The target is a 2Fe-2S ferredoxin-type domain-containing protein from Pseudobdellovibrionaceae. Its binding site consists mostly of loops, including a cysteine-bearing stretch and the end of the chain.

Target sequence: MTIYFSSTKPQLAPIATSANDSKNKSLMSLLLEANRPVASSCKGDGICGKCRVRVLNGQSNLSPQTELEIKTKSKNNVDESERLSCQTHVLGDITIDTSYW

Starting minibinder, 92 residues: GSRRLQRLRDQIDAADITITSLKLAARPGGEPENIRRFIETFVPDPEAAERMIVHFIRIKRTSSPAELERMIAAAEREHDRLWREFQRARRQ

Modelled complex:
Amino acid sequence: MTIYFSSTKPQLAPIATSANDSKNKSLMSLLLEANRPVASSCKGDGICGKCRVRVLNGQSNLSPQTELEIKTKSKNNVDESERLSCQTHVLGDITIDTSYW
Amino acid sequence: GSRRLQRLRDQIDAADITITSLKLAARPGGEPENIRRFIETFVPDPEAAERMIVHFIRIKRTSSPAELERMIAAAEREHDRLWREFQRARRQ
């Protein structure tokens, strides 16, 4: 399965991942391993909201939002189209974007 | 107490802003506008945000890749230290 980026950012190569890695690692971990500079004050504990990414396509291919993620998104005014990458596992092909990389 | 936890949270947030801004500065072909967008998103005080933007754009212009790597490593060590201290203090 593959993580794609916005067509407006062709310099960002898609990230290929295995089902095993996706099950064991969050989307944030996969992005950091591929040198995408996703921010996180809380080191992935799900409480700061900085790890947000916008989902352009493949929302049904992401793990369900946890109660923690929903609460943190509400507290930090994170849009419904965004997911906290530290609380998210990839289950199929997706396309994502951020405002700053 | 509570004041200590808040000071630690503020220091941790500042360290994260530093790490991410330096990583953006170090990206090959990265545009300075990425630094501006990041800081404007996560630093609410507009005067503080502008000072930080100017600061990190200058670092991007004037630093070698090796210097940026050293700055990133130092900032990551500081974040790790503060985070461990925060976790200890929170358990108290």

All structures and binding effects here are computed, and none has been measured. Each trial swaps residues in the parent, the best binder so far.

Does predicted binding go down after D16→N/F38→Y? Yes, sharply, and no reliable bound structure emerges. In the parent, D16 forms a salt bridge with target K50, and F38 rests against target A39 and Y100. Either the lost charge or the added hydroxyl could be responsible.

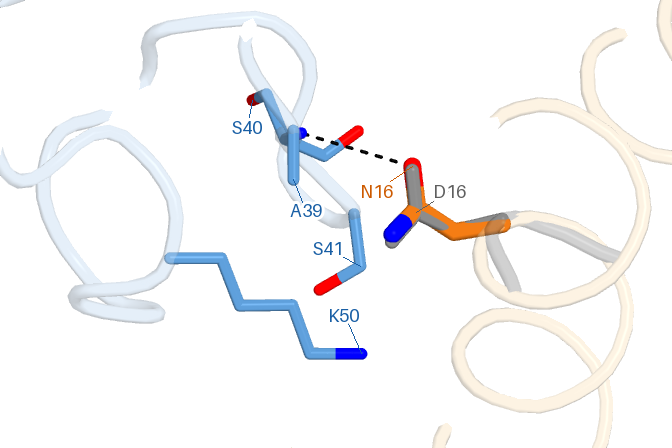
D16→N, with the old side chain in gray, the new one in orange, and target A39, S40, S41 and K50 in blue. Only one of the repeated predictions is pictured each time, with dashes for its possible hydrogen bonds; the text follows the consensus of the predictions, so the two can differ.

Is modelled binding worse or better with F38→L/W83→Y? Better, most likely, and this becomes the parent. L38 keeps target Y100 but leaves A39. Y83 stays against target C42 and trades K43 for D45, gaining a hydrogen bond. A tyrosine hydroxyl suits a carboxylate, though neither swap can be credited alone.

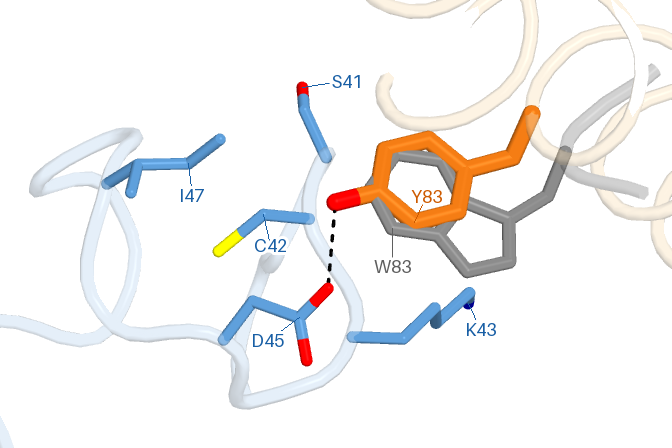
W83→Y beside target C42, K43 and D45.

Is the I17→F variant predicted to hold the target as well as before? No, it holds less well. Both side chains only graze target K50. Elsewhere, binder T20 loses target P37 and Y100 while the binder's second helix gains contacts, so there is no clear explanation.

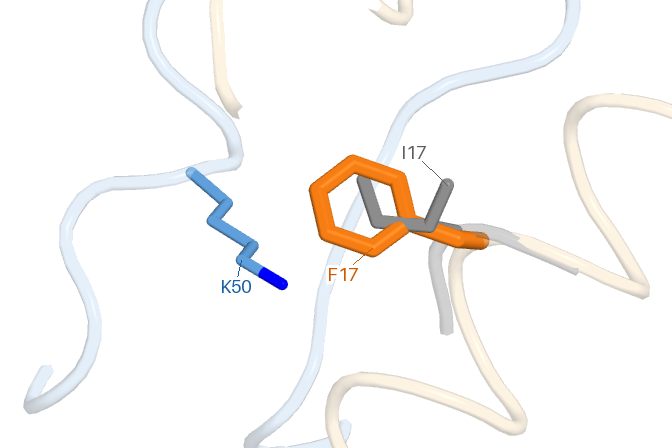
I17→F near target K50.

After Y83→F, does computed binding fall? No, it stays about level, and the parent keeps Y83. The ring still lies against target C42 and exchanges D45 for K43. The hydrogen bond to target D45 therefore seems dispensable, although new bonds from binder R27 and T41 may compensate.

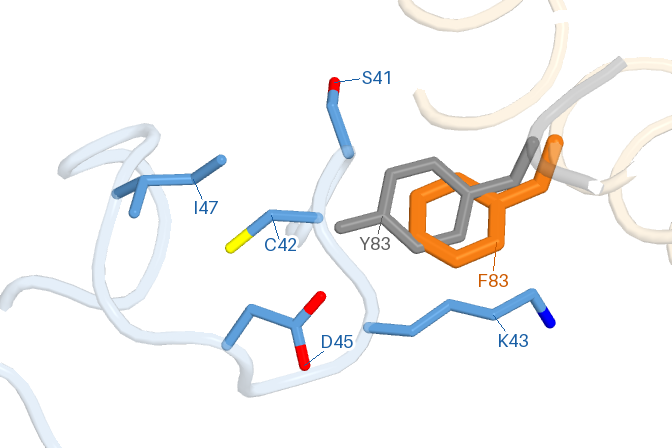
Y83→F with target C42, K43 and D45.

Does D16→T make predicted binding worse or better? Most likely neither. Threonine preserves the packing against target A39, S40 and S41, along with the hydrogen bonds. It cannot form the salt bridge to target K50, but binder D13 takes that over, which may cover the loss.

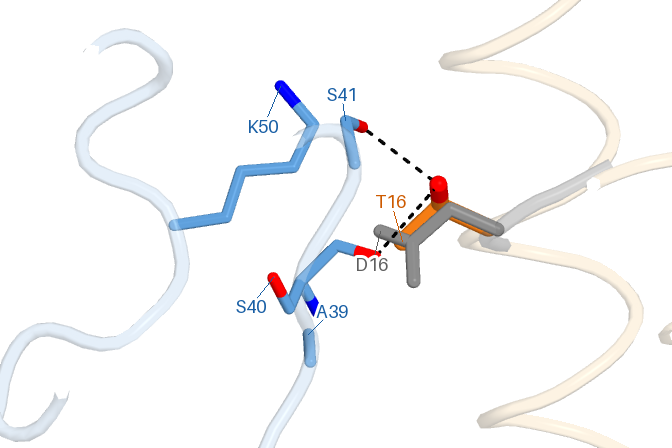
D16→T among target A39, S40, S41 and K50.

Does the L24→R variant hold on as well in the model? No, far less well, and it cannot be placed with confidence. L24 sits against target P37 and Y100, and a long, charged side chain probably fits poorly between those rings.

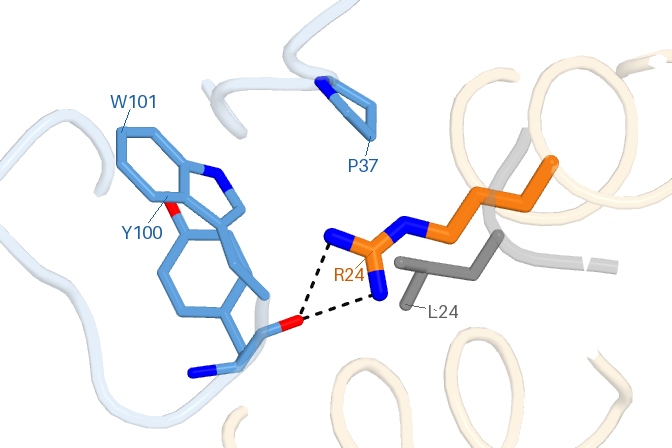
L24→R near target P37, Y100 and W101.

Is binding expected to drop after T41→E? No, it rises instead, and the swap is carried forward. Threonine only brushes target S99, whereas the longer glutamate hydrogen-bonds to it and forms a salt bridge with target R52. Added reach and a complementary charge plausibly explain the gain.

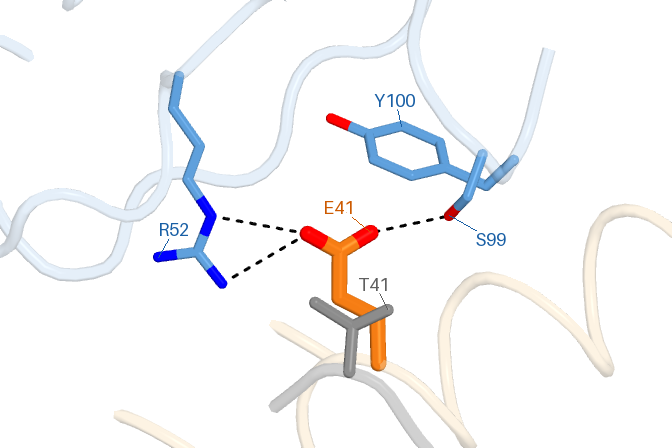
T41→E with target R52, S99 and Y100.

Which way does predicted binding move with L24→A/H79→I/Y83→F? Most likely it gets much worse. A24 scarcely reaches target P37 and loses Y100, while binder K23 and R27 also leave that proline. I79 gives up histidine's hydrogen bond to the target S41 backbone and its contact with K43. Since Y83→F alone is tolerated in an earlier parent, the other swaps are the likelier causes.

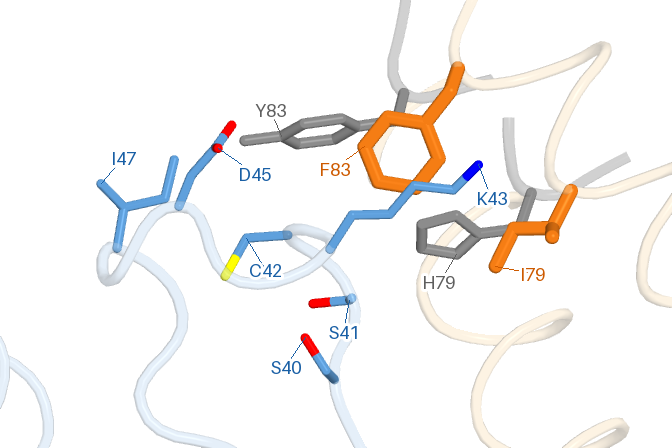
H79→I/Y83→F beside target S41, C42, K43 and D45.

With L24→I, is the modelled grip as good as before? Yes, about as good, so L24 stays. Isoleucine keeps target P37 and loses Y100, which suggests that nonpolar bulk against the proline matters more here than touching both rings.

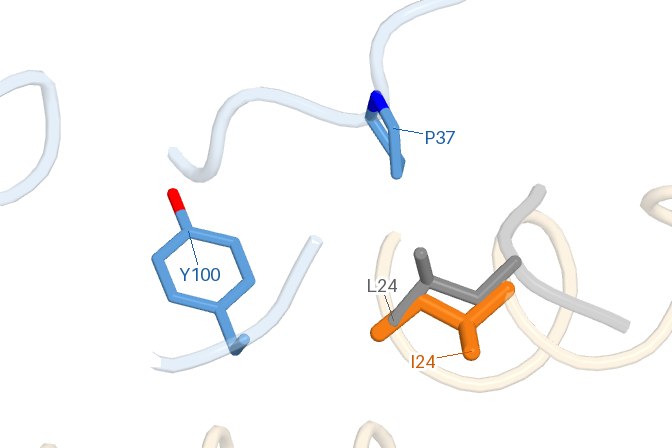
L24→I near target P37 and Y100.

Does computed binding decline after I12→T/D13→E/Y83→A? Yes, steeply. T12 still touches target S41, and E13 pairs with target K50 as binder D16 loses that salt bridge. A83 touches target K43 but loses C42 and D45. The missing ring is a plausible cause, though it is not tested alone.

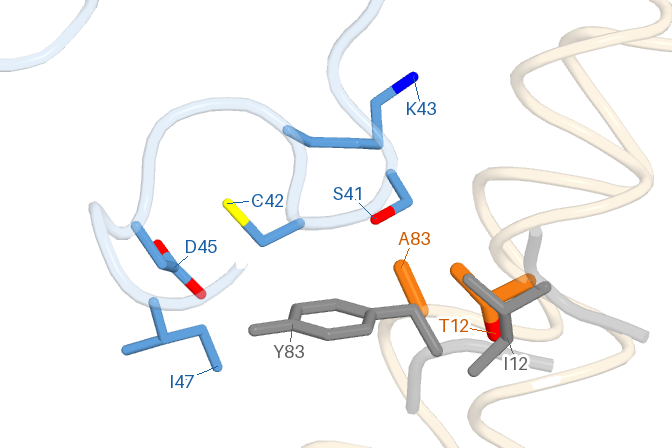
I12→T/Y83→A with target S41, C42, K43 and D45.

Should we expect worse or better binding from T20→V/K23→Q? Probably neither. Valine, similar in shape to threonine, keeps target A39 and adds Y100. Glutamine lies against target P37 as lysine does, so that contact seems not to need a charge. The parent is unchanged.

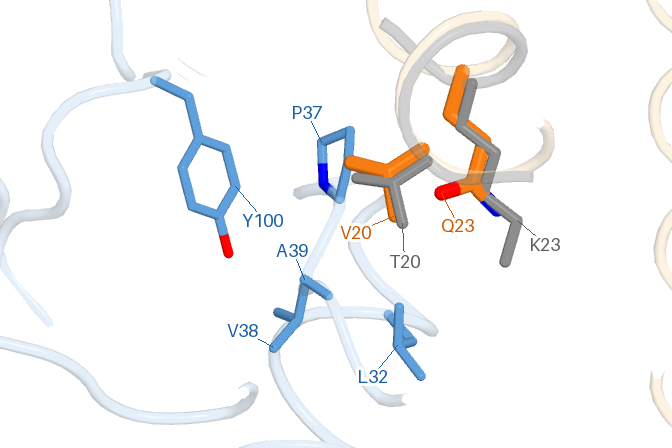
T20→V/K23→Q near target P37, A39 and Y100.

Is the K23→Q/N34→Q variant predicted to hold on as well as the parent? Yes, just about as well, and neither swap is kept. Q23 still meets target P37, and Q34 still meets target Y100 and W101, consistent with the level result.

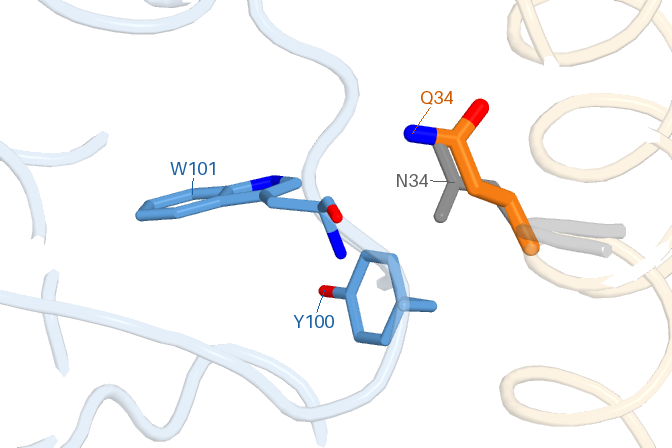
N34→Q beside target Y100 and W101.

After D16→Y/K23→V/N34→F, does modelled binding go down? Yes, a long way, leaving no trustworthy complex to inspect. Tyrosine may be too large where D16 fits against target A39, S40 and S41, and it cannot form a salt bridge with target K50. The swaps facing target P37, Y100 and W101 could also contribute.

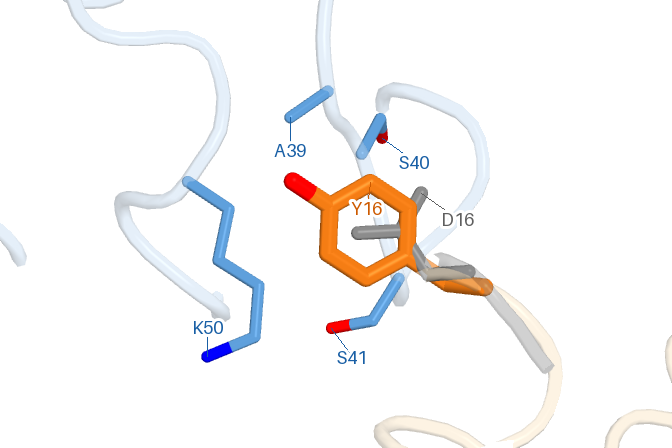
D16→Y among target A39, S40, S41 and K50.

Is predicted binding worse or better with F42→L? Worse, most likely. The phenylalanine ring spans target A39, K50, R52 and Y100, while leucine only skims A39 and K50. Binder D16 also loses its salt bridge. The smaller side chain appears to leave this patch underfilled.

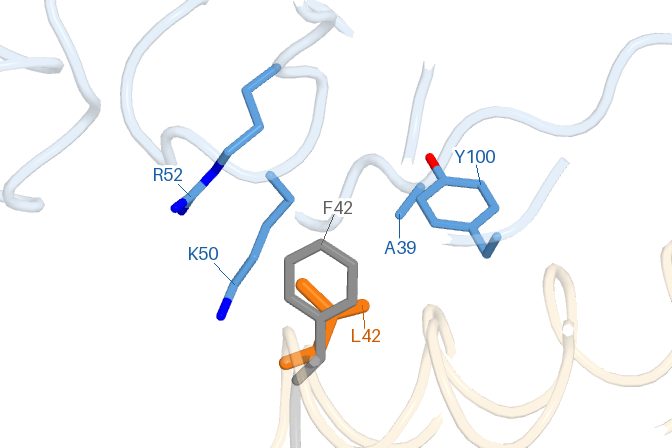
F42→L with target A39, K50, R52 and Y100.

Does D13→W/R27→Y/E41→Y preserve the computed hold on the target? No, it weakens greatly, and no dependable binding arrangement is found. In the parent, D13 hydrogen-bonds to target S41, R27 bonds to the target N35 backbone, and E41 pairs with target R52. Bulky aromatics could disrupt any of these, and their effects cannot be separated.

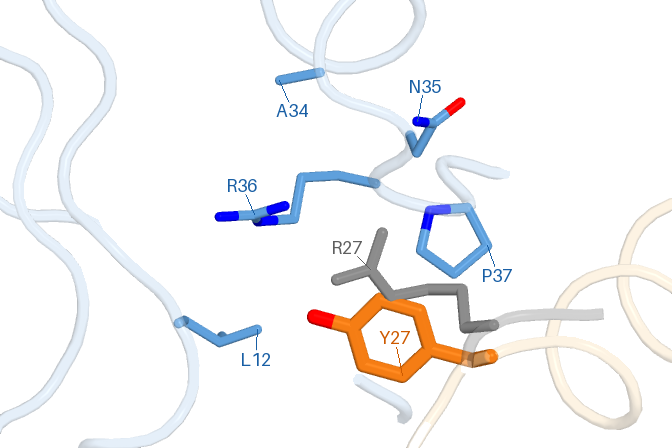
R27→Y near target N35, R36 and P37.

Is binding predicted to fall with D13→Q/N34→D? Yes, markedly. Q13 moves its hydrogen bond from target S41 to K50, binder D16 loses its salt bridge, and binder R27 loses its bond to target N35. D34 keeps asparagine's contacts but puts a negative charge against target Y100 and W101, which may be costly. Either swap could drive the drop.

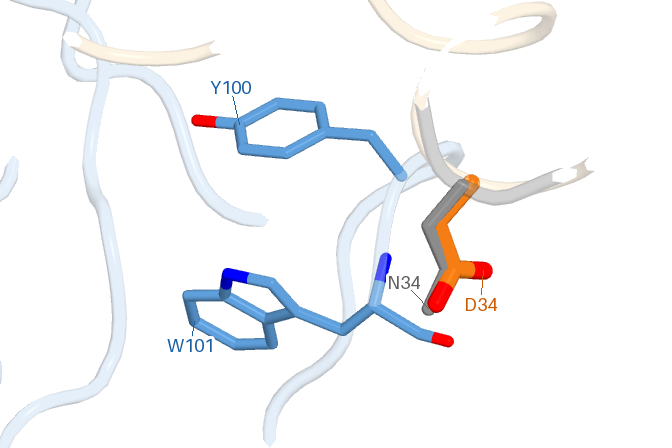
N34→D beside target Y100 and W101.

Does modelled binding get worse or better with A26→L/R27→M/N34→Q? Better, most likely, and all three swaps enter the parent. M27 keeps target P37 and loses the bond to N35, but removes a positive charge near target R36. Q34 adds a hydrogen bond to the target W101 backbone, and L26 makes no lasting contact. Relief of repulsion is a reasonable explanation, though no variant isolates it.

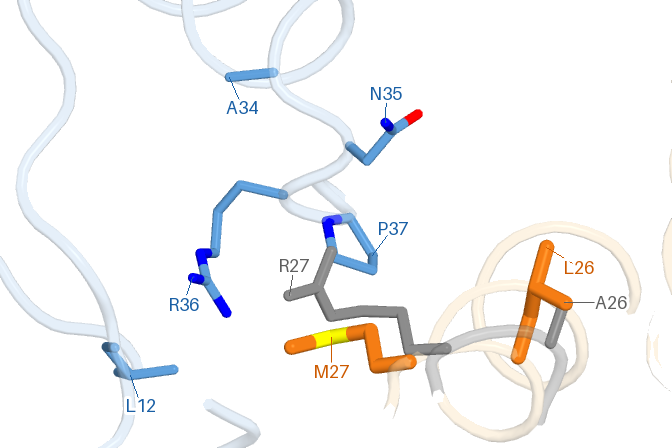
A26→L/R27→M near target N35, R36 and P37.

Is the T20→V/D80→S variant expected to hold on as well as before? Yes, about equally well, so the parent stands. V20 again adds target Y100, while binder R37 loses its packing there. Neither D80 nor S80 touches the target consistently.

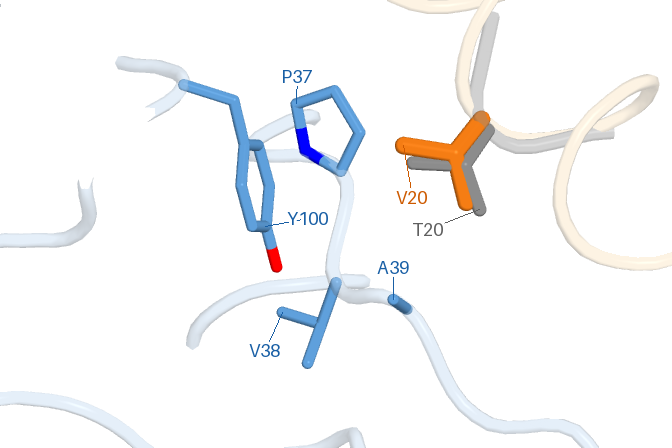
T20→V with target P37, V38, A39 and Y100.

Does predicted binding go down after L24→S/H79→N? Yes, by a wide margin. The small, polar S24 still touches target P37 but loses Y100. N79 hydrogen-bonds to target K43 instead of the S41 backbone. Lost nonpolar bulk and the lost backbone bond are both plausible causes.

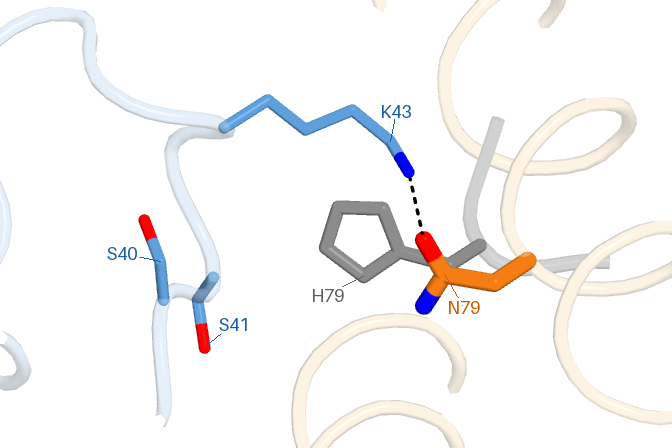
H79→N beside target S40, S41 and K43.

The best design overall carries A26→L/R27→M/N34→Q/F38→L/T41→E/W83→Y and is predicted to bind far better than the start, with a confidently modelled interface.

Final sequence: GSRRLQRLRDQIDAADITITSLKLALMPGGEPEQIRRLIEEFVPDPEAAERMIVHFIRIKRTSSPAELERMIAAAEREHDRLYREFQRARRQ

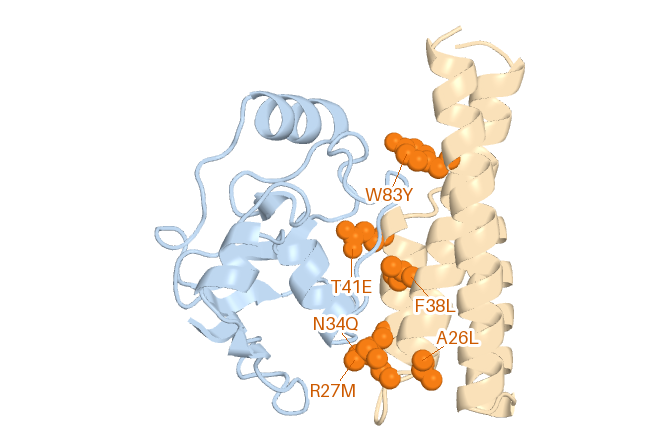
The whole final complex, with the target in pale blue, the binder in pale orange, and side chains that differ from the start as orange spheres.

The predictions favor a binder that combines nonpolar packing with acids facing the target's basic residues. On the binder's first helix, that means leucine or isoleucine at 24 against target P37, and a compact hydrogen-bonding residue at 16 against target S40 and S41. Aspartate there pairs with target K50, and threonine serves when binder D13 supplies the salt bridge. Valine at 20 and glutamine at 23 are tolerated. In the following loop, the best design has an uncharged methionine at 27, near target R36.

On the second helix, single swaps support glutamate at 41 for target R52 and S99, and phenylalanine at 42 to cover target A39, K50, R52 and Y100. Binder Q34, R37 and L38 meet the end of the target chain. On the fourth helix, either tyrosine or phenylalanine suits 83, against target C42. Histidine at 79 looks worth keeping for its backbone bond, although it is only ever changed together with binder position 24.

The predictions argue directly against arginine at binder position 24, leucine at 42 and phenylalanine at 17. Less certainly, because the swaps come in groups, they also argue against small residues at 24 or 83, a negative charge at 34, and bulky aromatics in place of the acids at 13, 16 and 41.